Mutational analysis of a minibinder against a YonK domain protein

The target was a Bacillus phage SPbeta YonK domain-containing protein from Paenibacillus.

Target sequence: MEKLTSYMHKRLRIVTKDDEVFEGEAISYEVGEMEDRDYDSIGLDQSSHVAMIDEPDIKSIEVIE

Starting minibinder, 86 residues: SPVRIRPIPPSVEEMAEQIRDIMSKYISEELVNKIMDKIKESEKKGGEKGIMNLLIIQTGFNYIKDHKDDPEIVKKPALKFLKLLQ

Predicted starting complex, target first:
């Protein structure tokens, strides 16, 4: 998996380890070190909100544009 | 499984203003000014540093907003801004 920050501002399809699928543009991010966590999180635009997905929960990421 | 939900992020300028407003309640003016100067300088960076700095600012904003009424928790991201912004 490429560095998670490299996906910012791209339209993504993320499959979680629970096999849930999320699609949207990466418009938000949380740097884990700011919160004393050893993982980051990426946020996908869902129009009315942002869905924040923690890096350890990601099974796969695909750029879809 | 449930994911965390956040509002659509505001502009960098609005994030910085809200960060300042919340920190000012609990942190000395001198330290707040130092942190805000660091944020302002980090906004001038481009490339990989600029991208990384924006993500750090956004993270700190979310954390400070989540804990805006807890002075001990608000201090942590204030110090992290000084440590991590490039």
């Amino acid at each position: 998996m490429e560095k998670l920050t490299s996906y910012m501002h791209k339209r993504l399809r993320i499959v979680t380890k629970d096999d849930e699928v999320f699609e949207g543009e990466a418009i938000s991010y949380e740097v884990g070190e700011m919160e004393d966590r050893d993982y980051d999180s990426i946020g996908l635009d869902q129009s009315s909100h942002v869905a924040m997905i923690d890096e350890p929960d990601i099974k796969s990421i695909e750029v879809i544009e | 499984s449930p994911v965390r939900i956040r509002p659509i992020p505001p502009s960098v300028e609005e994030m910085a203003e809200q960060i300042r407003d919340i920190m000012s309640k609990y942190i000395s003016e001198e330290l707040v000014n130092k942190i805000m100067d660091k944020i302002k300088e980090s906004e001038k960076k481009g490339g990989e540093k600029g991208i990384m700095n924006l993500l750090i600012i956004q993270t700190g904003f979310n954390y400070i907003k989540d804990h805006k009424d807890d002075p001990e928790i608000v201090k942590k991201p204030a110090l992290k801004f000084l440590k991590l912004l490039q």

In the starting model, the binder's strand 1 paired with the backbone of target Val50 and Met52, and its Arg4 and Arg6 formed salt bridges to target Glu30. The flanking loops covered target Phe22, Ile27, His49 and Ala51. Binder helix 3 lay along target Ser28 to Glu35, while helix 4 met target Glu33, Met34 and Asp36. The site thus combined hydrophobic patches with many acidic groups.

All structures and binding outcomes here were computed, not measured. Each step mutated the incumbent, the best design up to that point.

1. Introducing P9I, in the loop after strand 1, was predicted to lower binding sharply. Binder Pro9 had rested on target Ile27, whereas isoleucine only grazed target Ser28. Binder Ile8 also left Ile27, and binder Gln58 lost its contacts. Proline restricts the backbone, so it may have held the loop in a useful shape. The mutation was discarded.

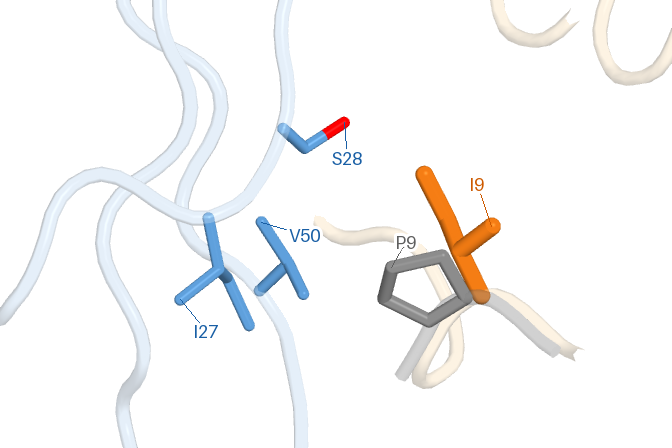
P9I beside target Ile27, Ser28 and Val50, with the old side chain gray, the new one orange and target residues blue. In every panel, a dashed line is a polar contact in that particular model; some don't hold up in repeat predictions, and the text doesn't count them.

2. After Q58R in helix 3, modelled binding moved far downward relative to the incumbent. Glutamine had touched target Ser28 and hydrogen-bonded to the backbone of target Tyr29. Arginine found no lasting partner, and binder Ile8 and Leu55 lost packing, although binder Ile56 and Thr59 gained contacts. The longer side chain probably fitted poorly despite the site's acidity, and Gln58 stayed.

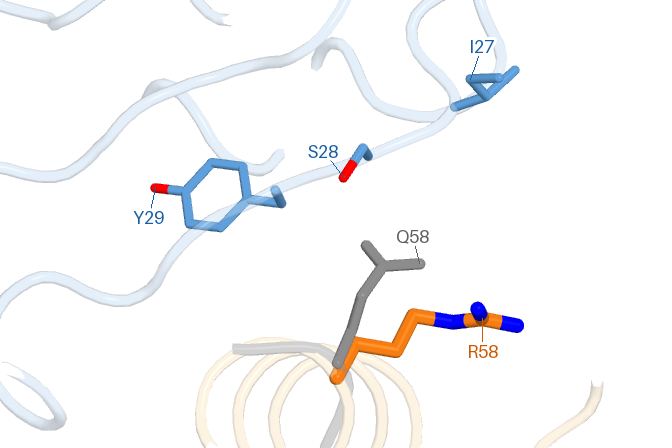
Q58R with target Ile27, Ser28 and Tyr29.

3. Next to the incumbent, the V3A+T59I variant was predicted to bind far worse. Binder Val3, in the opening loop, had covered target Phe22 and Ala51. Thr59, in helix 3, had nestled among target Glu30, Val31, Met34 and Glu35, hydrogen-bonding to the Val31 backbone. The variant could not be placed reliably on the target, so neither the smaller alanine nor the missing hydroxyl could be singled out. Both mutations were dropped.

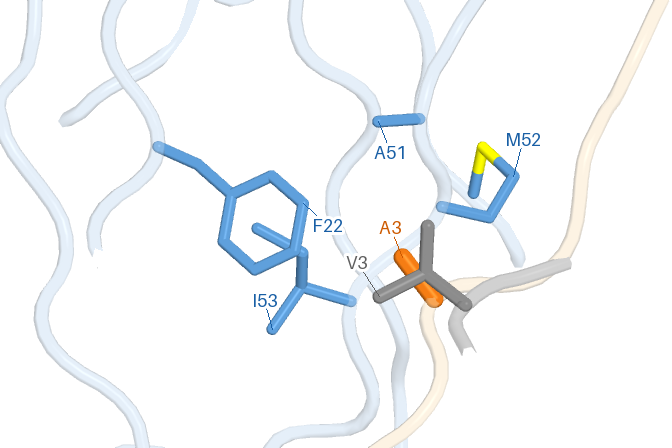
V3A with target Phe22, Ala51, Met52 and Ile53.

4. The computed consequence of R6F, in strand 1, was greatly weakened binding. Phenylalanine kept the backbone hydrogen bond to target Val50 and the packing against target Met52, but gave up the salt bridge to target Glu30. Binder Ile8 and Gln58 also lost contacts, so disturbance by the rigid ring may have mattered more than the missing charge. Arg6 was retained.

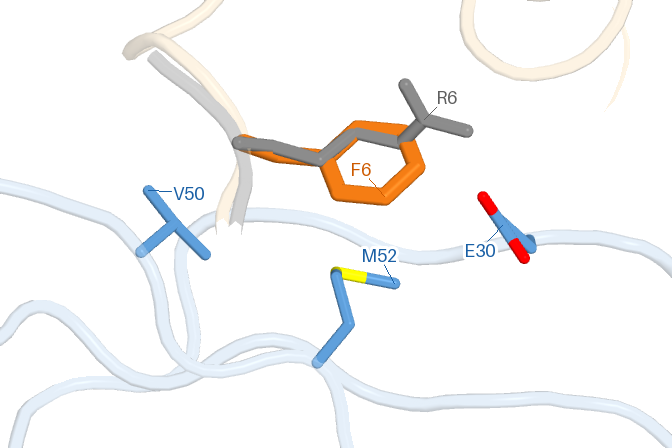
R6F with target Glu30, Val50 and Met52.

5. Against the target, the helix 4 variant F81L was predicted to perform better than the incumbent. Both phenylalanine and leucine lay against target Met34, so the contacts did not explain the gain. An aliphatic side chain may have settled more easily beside the methionine than an aromatic ring. This variant became the incumbent.

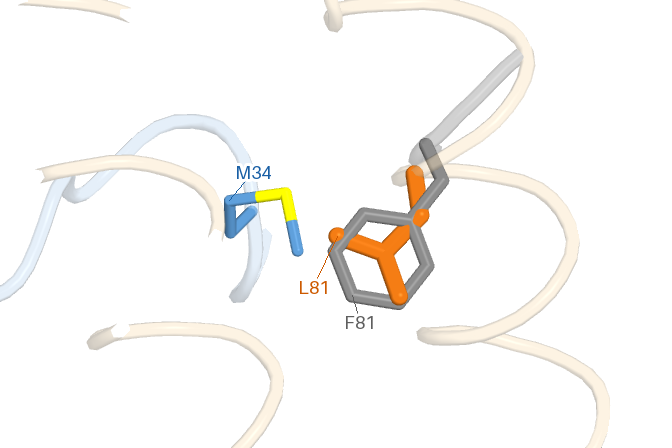
F81L with target Met34.

6. In simulations of the complex, the P2K+I51L+K68P variant was predicted to bind more favorably than the incumbent. Loop positions 2 and 68 had no persistent target contact before or after, while Leu51 in helix 3 newly brushed target Thr5 and His9. Binder Ser1 gained packing with target Thr16 and a backbone hydrogen bond to Glu20, and binder Asn62 bonded to target Ser28. No single mutation could be credited, and all three were carried forward.

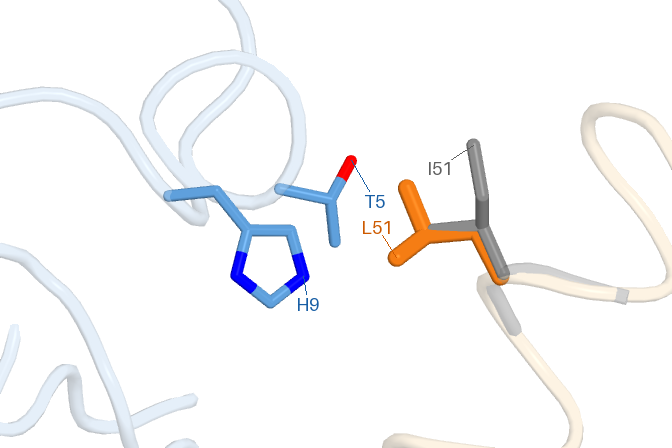
I51L with target Thr5 and His9.

7. Introducing V3I in the opening loop was predicted to leave binding essentially intact. In the incumbent, valine reached target Phe22, Ala51, Met52 and Ile53, of which isoleucine kept Phe22 and Ala51. This hydrophobic patch apparently accepted either branched side chain, with no reward for the extra carbon. Val3 stayed.

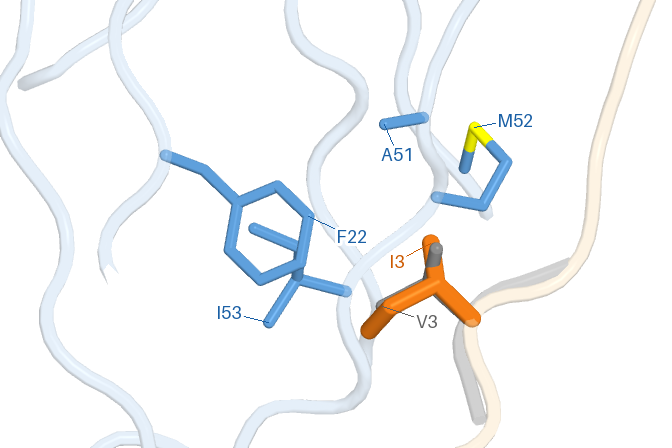
V3I with target Phe22, Ala51, Met52 and Ile53.

8. After I8V+L81I, modelled binding fell far below that of the incumbent. The binder's loop residue Ile8 had spanned target Ile27, Ser48 and His49, but the shorter valine reached only His49. In helix 4, Ile81 still met target Met34. Binder Gln58 and Asn62 lost hydrogen bonds, though helix 3 gained packing elsewhere. Either reduced loop coverage or beta-branching within a helix could have been responsible, and the pair was rejected.

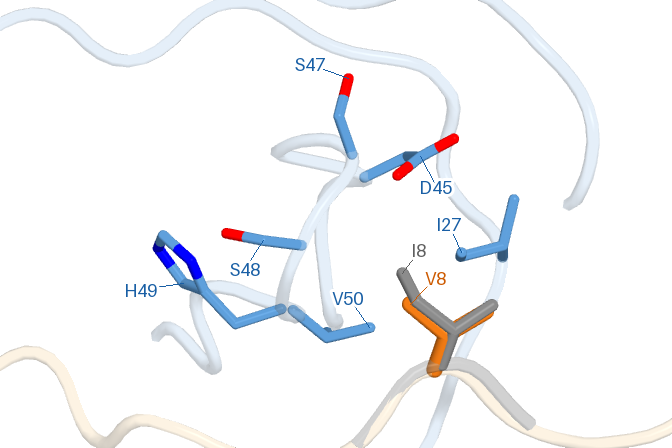
I8V with target residues including Ile27, Ser48 and His49.

9. Compared with the incumbent, the strand 1 variant R4E was expected to bind far worse. Arginine had formed salt bridges with target Glu30 and Asp54, hydrogen-bonded to Ser41 and lain across target Met52. Glutamate preserved only the backbone pairing with that methionine. Repulsion from the target's carboxylates was the likely cause, and the mutation was discarded.

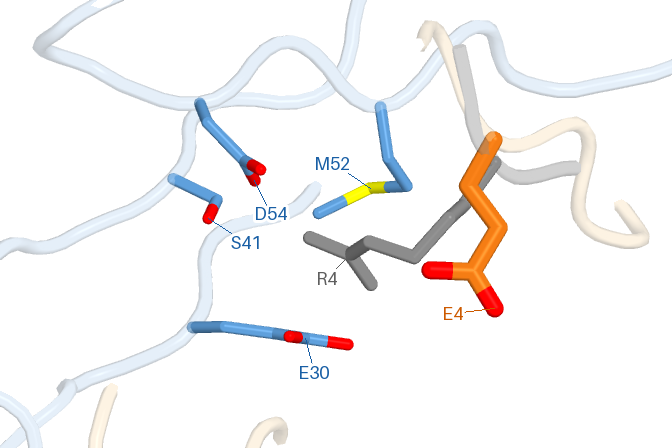
R4E with target Glu30, Ser41, Met52 and Asp54.

10. The predicted consequence of L81M, in helix 4, was roughly preserved binding. Methionine contacted target Met34 as leucine had, and the loss of hydrogen bonds from binder Ser1 and Asn62 carried no evident cost. The position seemed to suit either of these nonaromatic, helix-favoring side chains. The incumbent kept Leu81.

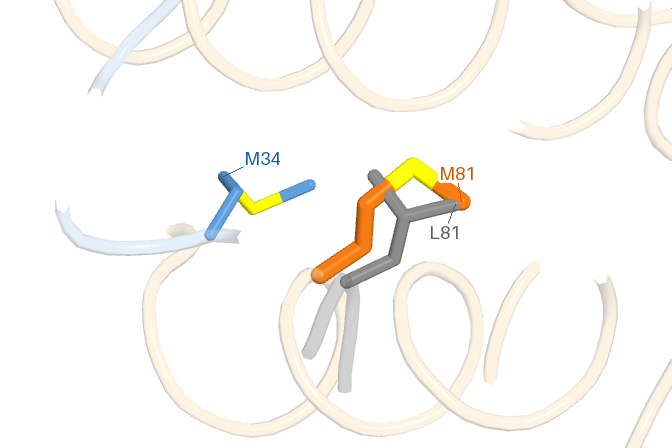
L81M with target Met34.

11. Against the target, the M52S+Y63I+K80E variant was predicted to perform worse than the incumbent. In helix 3, Ser52 gave up faint contacts with target Thr5 and Val31, and Ile63 lost tyrosine's hydrogen bond to target Glu30, lying against Met34 and Glu35. In helix 4, Glu80 lost lysine's salt bridge to target Asp36 and its bond to the Glu33 backbone. Charge reversal was a plausible cause but was not isolated. None of the three was kept.

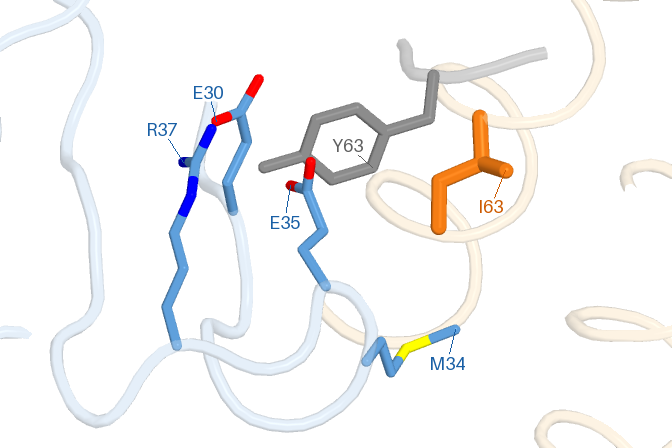
Y63I with target Glu30, Met34, Glu35 and Arg37.

12. In simulations, the Y26K+L51I variant was computed to bind much less favorably than the incumbent. Position 26, in helix 1, made no lasting target contact with either side chain. Restoring isoleucine in helix 3 removed the light touch on target Thr5 and His9, and binder Asn62 and Tyr63 lost hydrogen bonds. Leu51 may have been useful, but replacing Tyr26 could also have unsettled the binder's fold. The incumbent stood.

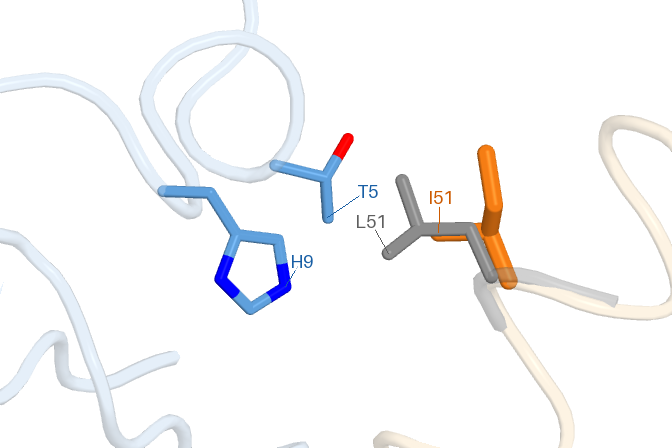
L51I with target Thr5 and His9.

13. Introducing K76N+K80E in helix 4 was predicted to lower binding severely. Both lysines had formed salt bridges with target Asp36, and Lys80 had also engaged target Glu33 and Met34. No dependable arrangement of the complex emerged, so the new contacts were unknown. Removing two positive charges and adding a negative one presumably suited this acidic surface poorly, and the pair was dropped.

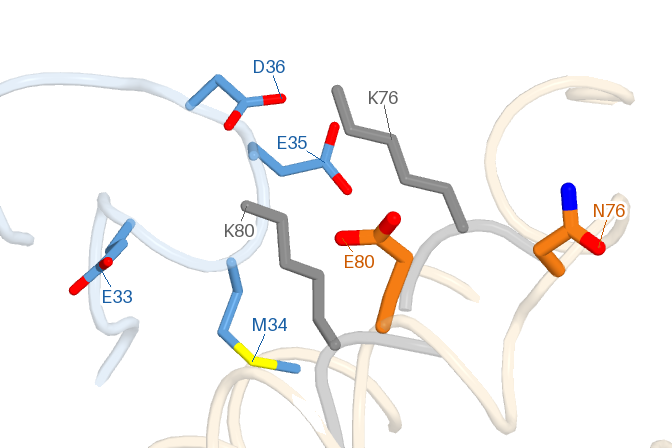
K76N+K80E laid onto the earlier design's pose, with target Glu33, Met34, Glu35 and Asp36.

14. After I5W+R6L+Y63K, modelled binding moved neither clearly up nor down. In strand 1, Trp5 maintained the contact with target His49, and Leu6 kept the backbone bond to target Val50 and packing with target Met52 while losing the Glu30 salt bridge. In helix 3, Lys63 let go of target Glu30 and only skimmed Glu35. The Arg6 salt bridge thus appeared dispensable in this combination, though the new lysine may have compensated for the charge. The incumbent was unchanged.

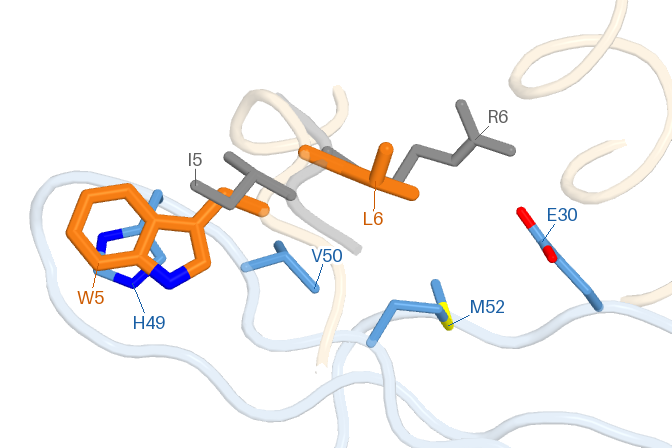
I5W+R6L with target Glu30, His49, Val50 and Met52.

15. Next to the incumbent, the helix 4 variant K80Y was predicted to bind far worse. Tyrosine leaned on target Glu33 and Met34 but replaced neither the salt bridge to Asp36 nor the hydrogen bond to the Glu33 backbone. Binder Asn62 and Tyr63 also lost hydrogen bonds. This single mutation suggested that packing could not substitute for lysine's charged tip, consistent with steps 11 and 13. Lys80 stayed.

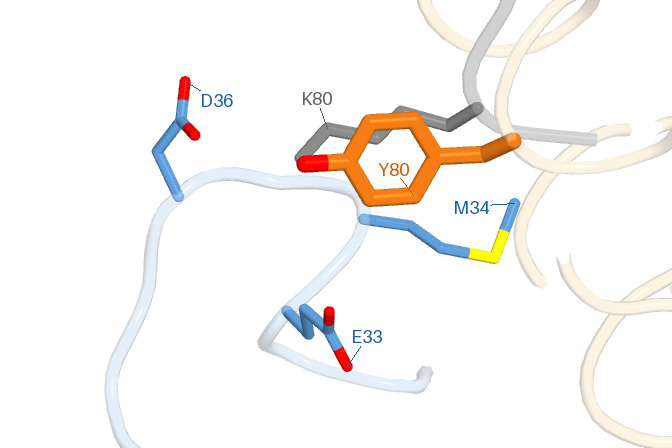
K80Y with target Glu33, Met34 and Asp36.

16. The computed consequence of E43L+P77A was strengthened binding. Position 43, in helix 2, remained without a steady target partner. In helix 4, Pro77 had grazed target Met34 and Glu35, and alanine grazed only Met34. Binder Met52 gained packing with target Thr5, but binder Ile8, Pro9 and Ile56 lost contacts, so the interface offered no clear explanation. Alanine may have steadied its helix, or removing glutamate may have eased repulsion from the acidic target. Both mutations entered the incumbent.

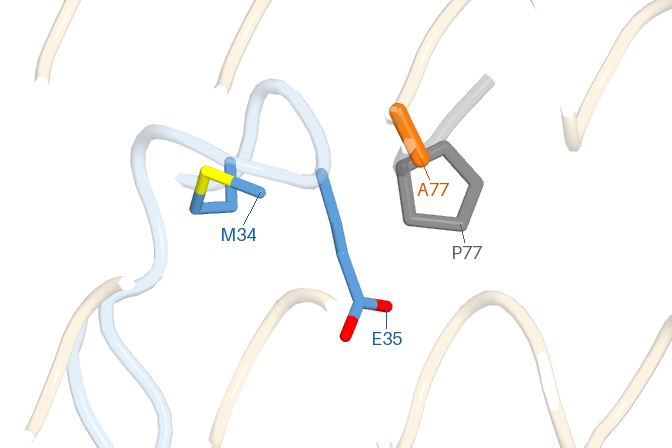
P77A with target Met34 and Glu35.

17. Against the target, the strand 1 variant R4K was predicted to perform on par with the incumbent. Lysine kept the backbone pairing with target Met52 but not arginine's links to target Glu30, Asp54 and Ser41. It also avoided a close approach to the like-charged target Arg37. Read alongside step 9, this suggested that the sign of the charge mattered more than particular salt bridges. Arg4 was retained.

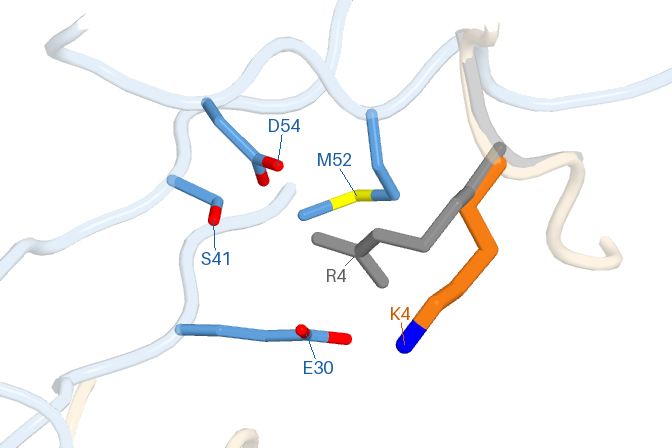
R4K with target Glu30, Ser41, Met52 and Asp54.

18. In simulations, the helix 3 variant T59R was predicted to bind far less favorably than the incumbent. Threonine had fitted against target Glu30, Val31 and Met34 while hydrogen-bonding to the Val31 backbone. With arginine, as in step 3, the model could not settle on a placement for the binder. This enclosed position probably required a small, hydrogen-bonding side chain, and the mutation was rejected.

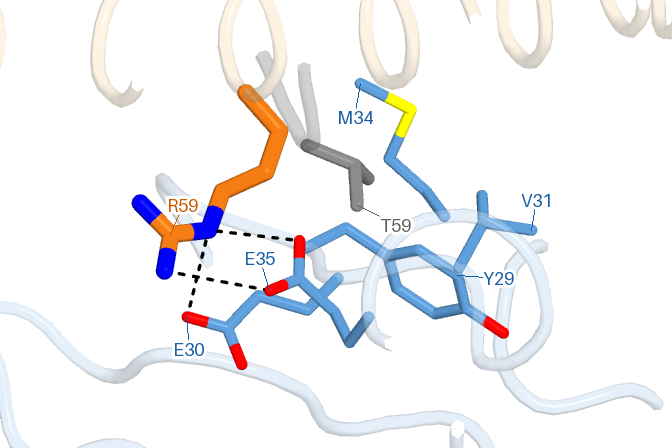
T59R with target Tyr29, Glu30, Val31, Met34 and Glu35.

19. Introducing K76R in helix 4 was predicted to leave binding about the same. Arginine reproduced lysine's salt bridge to target Asp36, and binder Ile56 regained contact with target Met34. Either cation appeared adequate here, and the incumbent kept Lys76.

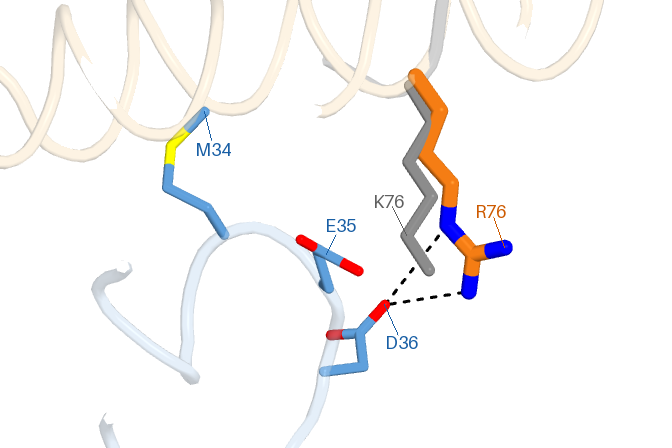
K76R with target Met34, Glu35 and Asp36.

The best design overall was the incumbent from step 16, P2K+E43L+I51L+K68P+P77A+F81L. It was predicted to bind far better than the starting design, and its interface was modelled with confidence.

Final sequence: SKVRIRPIPPSVEEMAEQIRDIMSKYISEELVNKIMDKIKESLKKGGEKGLMNLLIIQTGFNYIKDHPDDPEIVKKAALKLLKLLQ

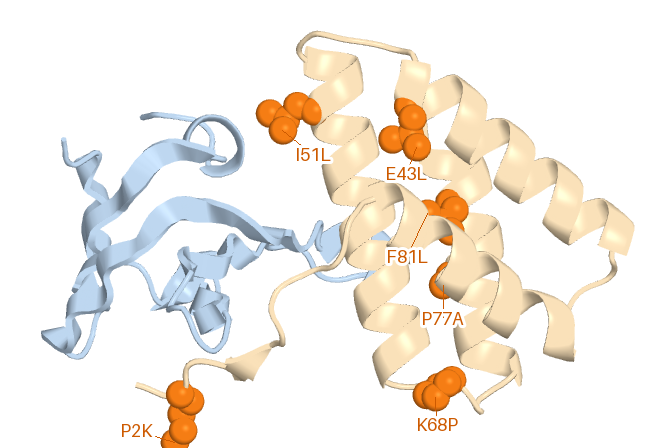
The whole final complex, with the target pale blue, the binder pale orange and side chains that differ from the start as orange spheres.

The predictions favored a binder that paired a strand with target Val50 and Met52 and presented positive charge to the acidic groups of the site. Arginine or lysine served at binder position 4, near target Glu30 and Asp54, and at position 76, facing target Asp36. Lysine was preferred at position 80, where it reached both Asp36 and the Glu33 backbone. In helix 3, the models favored Thr59 against the backbone of target Val31, and glutamine over arginine at 58.

For hydrophobic packing, the predictions favored valine or isoleucine at binder position 3, over target Phe22 and Ala51, and leucine or methionine at 81, against target Met34. They also supported keeping Ile8 and Pro9 in the loop. Binder Leu55 and Leu84 contributed contacts but were never varied, and the gains from positions at or beyond the interface edge were seen only in combination. The changes to avoid, according to the models, were acidic residues at 4 or 80, aromatic replacements for Arg6 or Lys80, isoleucine in place of Pro9, and larger side chains at 59.